# Fitting a nanobody to a VRR-NUC domain

A surface that mixes aromatic rings with charged side chains sets a binder two tasks: covering nonpolar atoms and finding partners for the polar groups it shields from water. This site on a VRR-NUC domain-containing protein from Enterococcus raffinosus poses both, across strands, helices and loops.

Target sequence: MQIETRKEGATSGDLRKLLENYGGLCWKVDSDAGVPDRFCGLPGWSFFAEVKKQGEEPRPLQRKQIERLHLLGLDAFSIAGKSGLEEFEQEYLANRFEKKEKTEVRLLDYPD

Starting nanobody: EVQLVESGGGLVQAGGSLRLSCVASGIIFGIASMAWYRQPPGNERDWVATIKGVVTDYADSVKGRFTVSRDNAKNTLYLQMNSLEPEDTATYYCWDKPRLIWGQGTLVTVSS

Predicted complex (target, then binder):
């Protein structure tokens, strides 16, 4: 007998925090079933994304909506759990975008 | 359209070599975790090779003969196939896991 407990896993909120660390944005999209629930942006790049629980596969409707976005030339991702978010950061963000430093914002001192 | 397009397949004699290419196109910001699969005639699609960052992994049947590589500036995945055997005859597909995109395939025929 297996006792199933709540898995600790990545969420779309974790994607938002990750993108914000690189100066990006990640807005929740309330849309039709299967559409990725986030619209994200970084300099020169916008895309739809969702984060699935580790080991959870995208459902058929989700696969179809991502396919439709790609057919229209809109980039879209289904990110597989915590490991998928780590891979996404390593492959798409690190070495391509500058990670935002956590610094106190000085009043009237807007850089450059 | 965001898509993957394979090329470089063809007819080659046993012992020969081929280099396959898989180009990601559309308004995208690069490729990352990618894989090659192949489908021999009348059989299921089998995993061949994976590249994640600089880490590569191969099916036992192709180790030492096939090399996967990636040129991120060109959004292109490569498969260098050396010492080809008739058993390598298949349609070869590239796979972009986070985008859930398969290419349409390129046929490799190895004659004895």

All structures and outcomes here are computed rather than measured, with each substitution judged by how a model rates the predicted interface. Numbering is sequential along each chain and follows no antibody scheme. Each candidate is made from, and compared with, the incumbent, the best design so far.

## 1. Leu100→Ser

What happens when Leu100 in the binder's CDR3 loop becomes serine?

The substitution is computed to be unfavorable, and the starting design remains the incumbent. Leucine rests against target Pro58 and Ser78, whereas serine keeps only Pro58. The shorter, polar side chain probably covers too little of this patch.

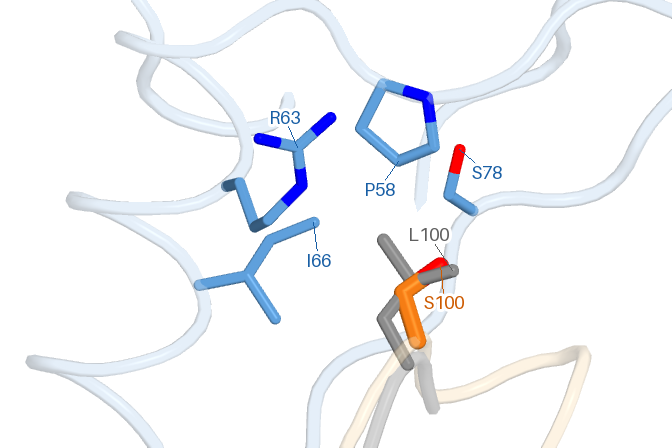
Binder Leu100→Ser is shown with the old side chain in gray, the new one in orange, and target Pro58, Arg63, Ile66 and Ser78 in blue. Throughout, dashed lines are the polar contacts of just the one model drawn; a bond that most other predictions lack is treated as absent in the text.

## 2. Ser33→Asp

How does the binder fare with Ser33→Asp in CDR1?

This candidate is computed to be strongly unfavorable, so serine stays. Ser33 only grazes target Glu87, and the aspartate variant cannot be placed reliably. Repulsion between neighboring carboxylates may contribute.

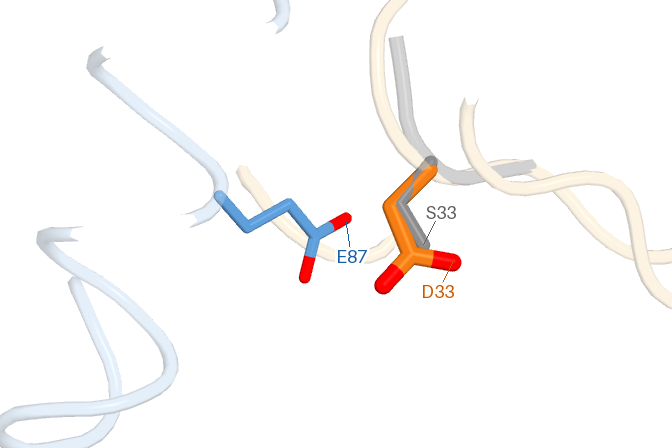
Binder Ser33→Asp is overlaid on the earlier pose beside target Glu87.

## 3. Arg99→Gly

What follows from Arg99→Gly in the binder's CDR3?

The computed effect is highly unfavorable, and arginine is retained. Arg99 lies against target His70 and Phe77, forms a salt bridge with Asp75 and hydrogen-bonds to Tyr92. Glycine has no side chain for such work, which may explain why no dependable pose emerges.

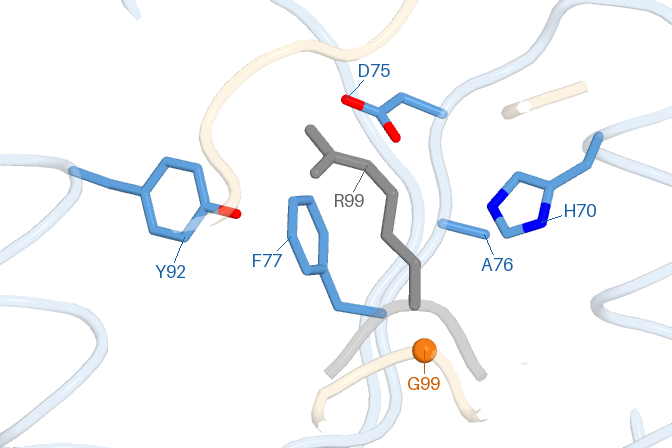
Binder Arg99→Gly appears on the earlier pose among target His70, Asp75, Phe77 and Tyr92.

## 4. Ile31→Lys

What does Ile31→Lys do in the binder's CDR1?

It is computed to be very unfavorable and is dropped. Isoleucine brushes target Tyr92 and Arg96, while lysine brushes Glu91 and Asn95. Binder Arg99 gains packing against target Tyr92, but binder Phe29 loses target Phe97, and binder Gly53 loses its backbone hydrogen bond to target Glu91. The cost seems to come from disturbing neighboring interactions.

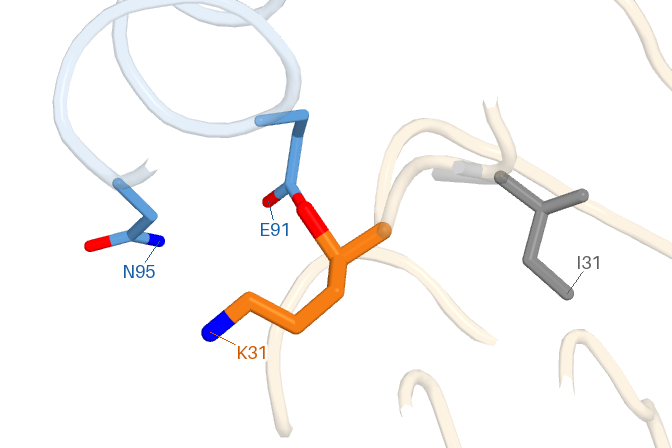
Binder Ile31→Lys is shown near target Glu91 and Asn95, with the old binder laid onto the new pose.

## 5. Ile101→Ser

How does Ile101→Ser in the binder's CDR3 compare with the incumbent?

Serine is computed to be far less favorable, so isoleucine remains. Ile101 leans on His70 in a target helix, and the variant has no trustworthy placement. Nonpolar cover for that ring may matter more than the modest contact suggests.

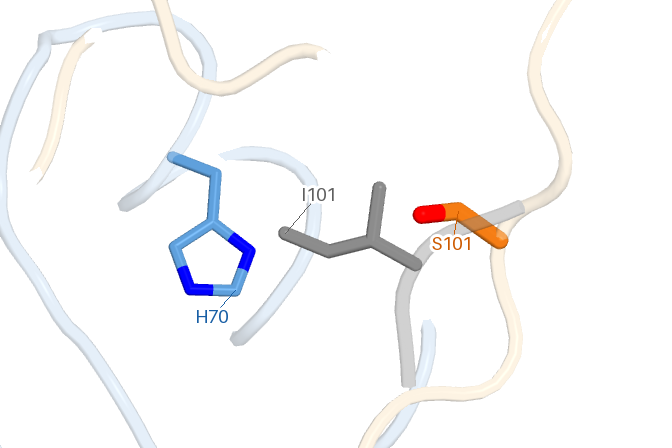
Binder Ile101→Ser is superimposed on the earlier pose next to target His70.

## 6. Gly30→Trp

What is the effect of Gly30→Trp in the binder's CDR1?

A strongly unfavorable outcome is computed, leaving the incumbent in place. Gly30 sits in faint contact with target Tyr92 and Arg96. With tryptophan the pose becomes uncertain, perhaps because the loop needs glycine's compactness or its backbone freedom.

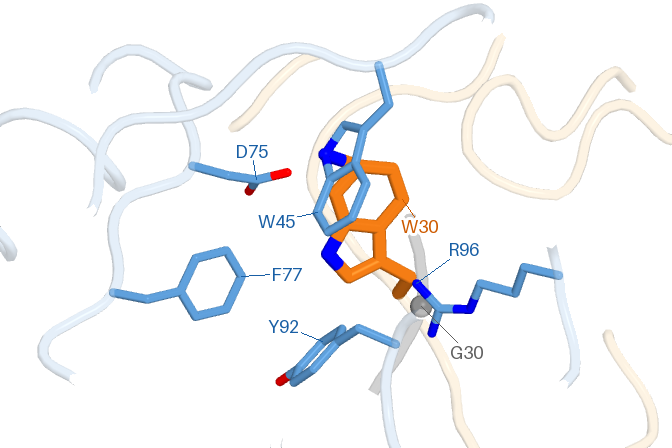
Binder Gly30→Trp is drawn with target Trp45, Asp75, Phe77, Tyr92 and Arg96.

## 7. Gly30→Ser

And what of Gly30→Ser at the same binder position?

This too is computed to be strongly unfavorable, and glycine stays. Where glycine skims target Tyr92 and Arg96, serine yields no reliable complex. Since both small and large replacements fare badly, the position may lack room for any side chain, or need backbone angles that mainly glycine adopts.

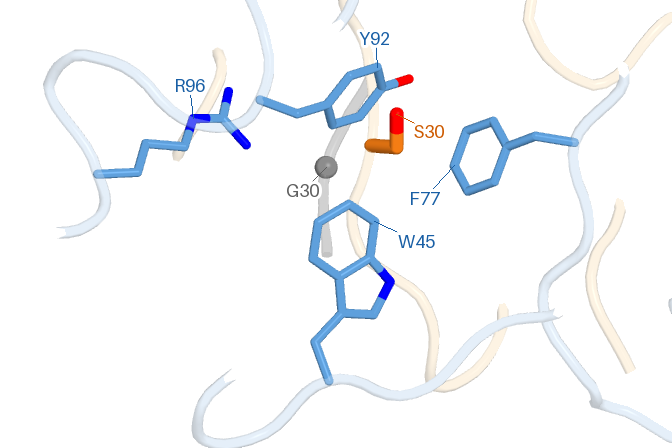
Binder Gly30→Ser is placed on the earlier pose near target Trp45, Phe77, Tyr92 and Arg96.

## 8. Pro98→Leu

What comes of Pro98→Leu in the binder's CDR3?

Leucine is computed to be favorable, and this candidate becomes the incumbent. Proline contacts target Phe77 and makes a backbone-to-backbone hydrogen bond with Ser78 on the same strand. Leucine preserves these and also reaches target Ile79, Glu87, Phe88 and Tyr92, apparently filling a largely hydrophobic pocket between strand and helix. Binder Gly30 also gains a backbone hydrogen bond to target Tyr92.

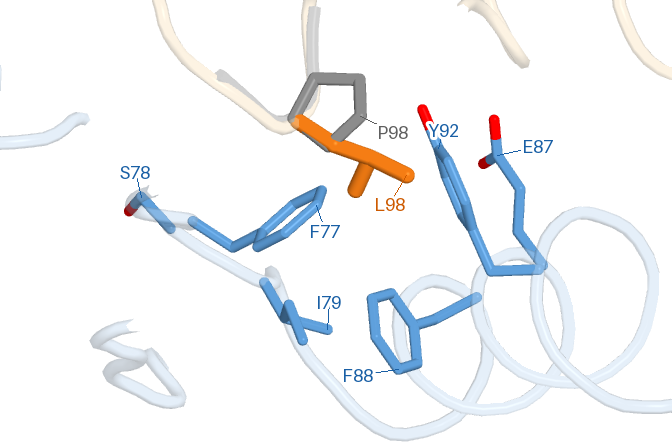
Binder Pro98→Leu is shown among target Phe77, Ser78, Ile79, Glu87, Phe88 and Tyr92.

## 9. Arg99→Tyr

With Leu98 in place, how does the binder respond to Arg99→Tyr next door?

The response is computed to be highly unfavorable, so arginine is kept. No convincing pose is found. Tyrosine could in principle pack and hydrogen-bond, but it cannot reproduce arginine's salt bridge to target Asp75, a plausible source of the loss.

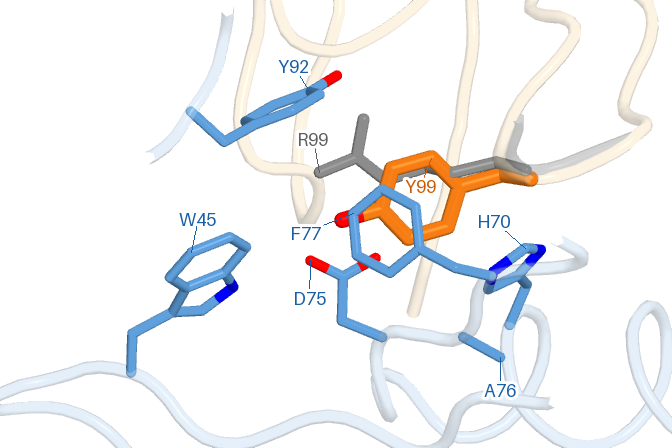
Binder Arg99→Tyr is overlaid on the earlier pose with target Trp45, His70, Asp75, Phe77 and Tyr92.

## 10. Ala32→Gly

What happens with Ala32→Gly in the binder's CDR1?

The substitution is computed to be favorable and joins Leu98 in the incumbent. Alanine's packing against target Glu91 and Tyr92 gives way to a backbone hydrogen bond from Gly32 to Tyr92, while binder Gly30 loses its own bond to that residue. Binder Ile31 and Ser33 gain backbone hydrogen bonds to target Arg96 and Glu91, respectively. Removing the methyl group probably lets the loop's backbone settle against the helix.

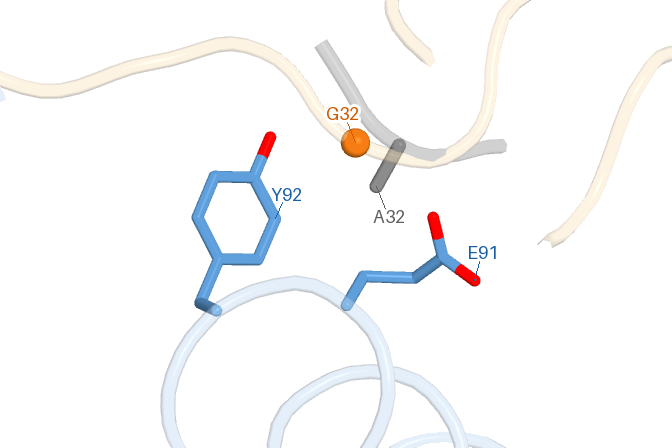
Binder Ala32→Gly is shown beside target Glu91 and Tyr92.

## 11. Ile27→Glu

Where does Ile27→Glu in CDR1 leave the binder?

Its computed effect is roughly neutral, and the incumbent stands. Isoleucine scarcely reaches target Asp75, and glutamate only skirts Gly73 and Asp75, while binder Ile28 gains packing against that aspartate. The new charge may be exposed enough to water to matter little.

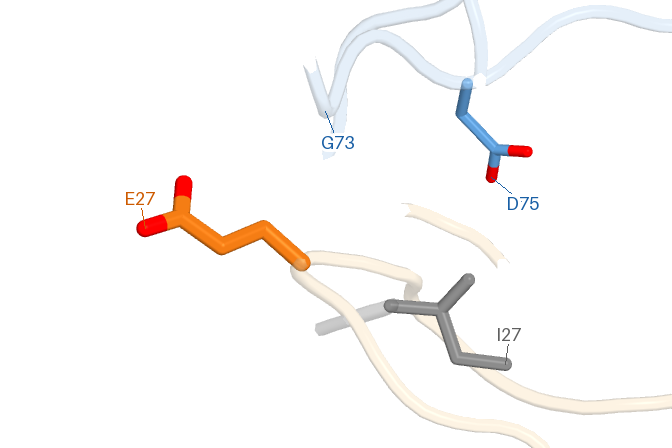
Binder Ile27→Glu appears near target Gly73 and Asp75.

## 12. Arg99→Gly

How does Arg99→Gly fare in a binder that now carries Leu98 and Gly32?

Again it is computed to be strongly unfavorable and is discarded. Arginine here packs against target His70, Phe77 and Tyr92, keeping its Asp75 salt bridge and Tyr92 hydrogen bond. Glycine leaves the placement unresolved, so the gains elsewhere apparently cannot compensate.

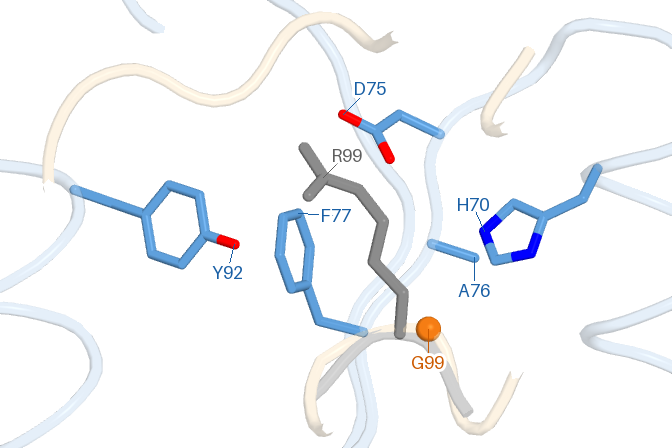
Binder Arg99→Gly is laid onto the earlier pose beside target His70, Asp75, Phe77 and Tyr92.

## 13. Leu98→Arg

What results from Leu98→Arg in the binder's CDR3?

Arginine is computed to be very unfavorable, and leucine stays. The variant retains contact with target Phe77 and Glu87 and the backbone bond to Ser78, and adds salt bridges to Glu87 and Glu91. However, it gives up packing against target Ile79, Phe88 and Tyr92, and binder Ser33 loses its hydrogen bond to target Glu87. Charge pairing seems a poor exchange for filling the pocket.

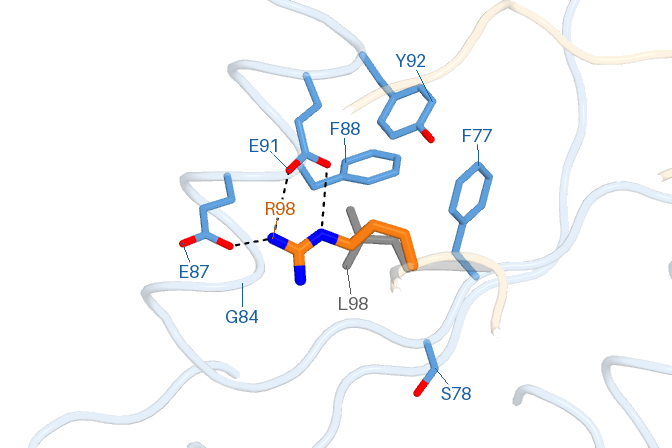
Binder Leu98→Arg is drawn with target Phe77, Ser78, Glu87, Phe88, Glu91 and Tyr92.

## 14. Ser33→Arg

How does Ser33→Arg in the binder's CDR1 turn out?

The outcome is computed to be unfavorable, so serine remains. Ser33 now hydrogen-bonds to target Glu87 and, through the backbone, to Glu91, whereas arginine merely rests on Glu87. Binder Ile31 also loses its bond to target Arg96, and binder Leu98 and Arg99 lose packing against target Ile79 and Tyr92, respectively. Together with the aspartate result, this suggests a preference for a small, neutral hydrogen-bonding group.

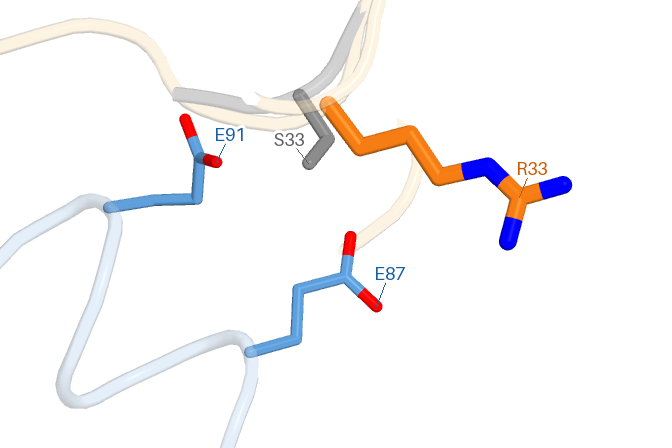
Binder Ser33→Arg is shown next to target Glu87 and Glu91.

## 15. Arg99→Ile

What does Arg99→Ile do in the binder's CDR3?

It is computed to be highly unfavorable, and the incumbent is unchanged. The variant cannot be positioned with confidence. Isoleucine offers nonpolar surface but, like glycine and tyrosine, lacks the long, positively charged side chain that seems necessary to engage target Asp75.

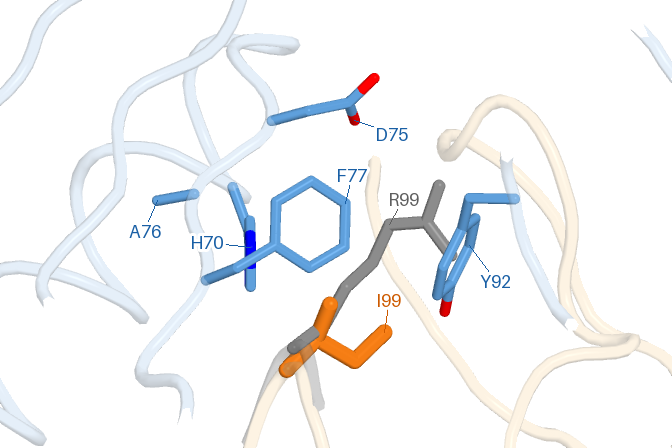
Binder Arg99→Ile is superimposed on the earlier pose among target His70, Asp75, Phe77 and Tyr92.

## 16. Gly53→Lys

What follows from Gly53→Lys in the binder's CDR2?

Little change is computed, so glycine is kept. Either residue makes the backbone hydrogen bond to target Glu91, which may explain the tolerance. Binder Ser33 gains packing against the same glutamate without evident benefit.

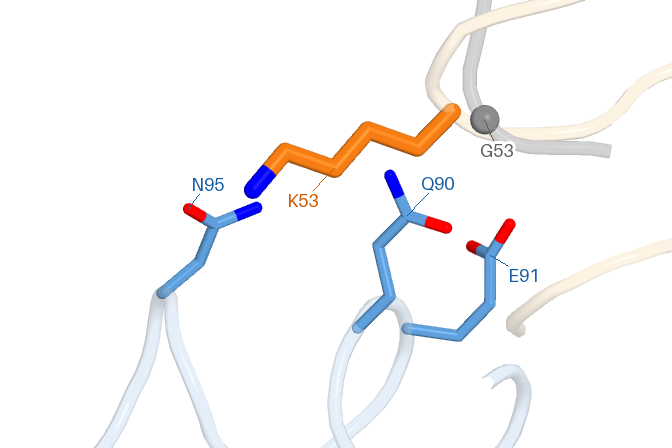
Binder Gly53→Lys appears with target Gln90, Glu91 and Asn95.

## 17. Ile27→Val

How does Ile27→Val in the binder's CDR1 compare?

Valine is computed to be essentially neutral and is not adopted. Isoleucine's glancing contact with target Asp75 becomes similarly light contact with Gly73 and Asp75. As with glutamate, the result suggests a peripheral position.

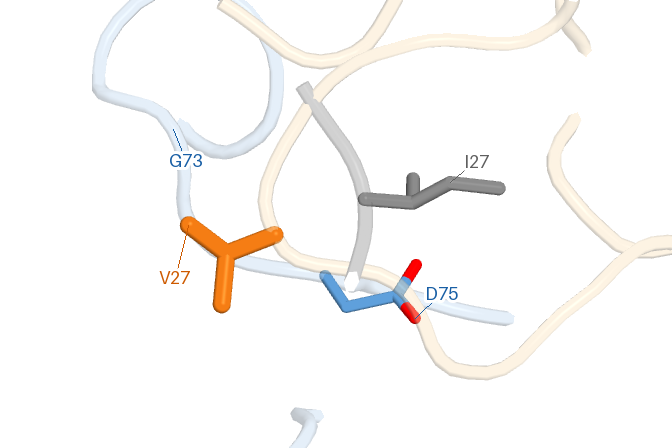
Binder Ile27→Val is shown beside target Gly73 and Asp75.

## What this target wants from a binder

The best design is candidate 10, which carries Pro98→Leu and Ala32→Gly. It is computed to be far more favorable than the start, and its interface is predicted with confidence.

Final nanobody: EVQLVESGGGLVQAGGSLRLSCVASGIIFGIGSMAWYRQPPGNERDWVATIKGVVTDYADSVKGRFTVSRDNAKNTLYLQMNSLEPEDTATYYCWDKLRLIWGQGTLVTVSS

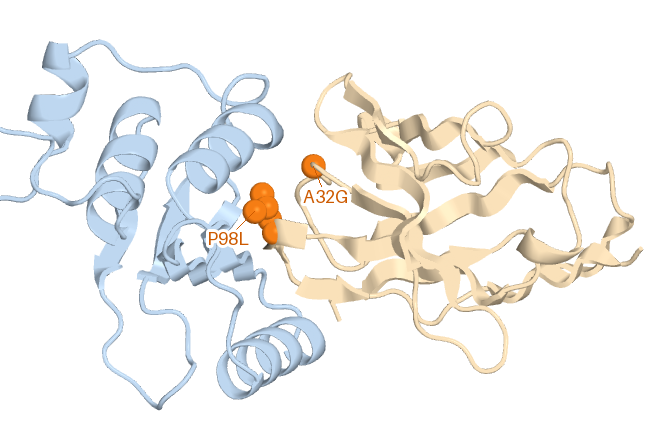
The whole final complex shows the target in pale blue and the binder in pale orange, with orange spheres marking Pro98→Leu and Ala32→Gly.

The predictions favor a binder anchored by CDR3. Position 98 suits a hydrophobic side chain such as leucine, reaching target Phe77, Ile79, Phe88 and Tyr92 while its backbone pairs with Ser78. Position 99 calls for arginine, which combines aromatic packing with a salt bridge to target Asp75. Binder Leu100 and Ile101 supply nonpolar cover for target Pro58 and His70.

In the binder's CDR1, the predictions favor glycine at 30 and 32, isoleucine at 31 and serine at 33, so that the loop hydrogen-bonds along target Glu87, Glu91, Tyr92 and Arg96. Binder Glu1, Val2, Phe29, Lys52 and Arg70 also make modelled contacts, but their importance is untested. Binder positions 27 and 53 tolerate the substitutions tried, without gain.

The predictions argue against replacing binder Arg99, adding a side chain at 30, or trimming 100 or 101 to serine. They also discourage lysine at 31, either charge at 33 and arginine at 98: even beside the target's glutamates, close fit appears to count for more than added positive charge.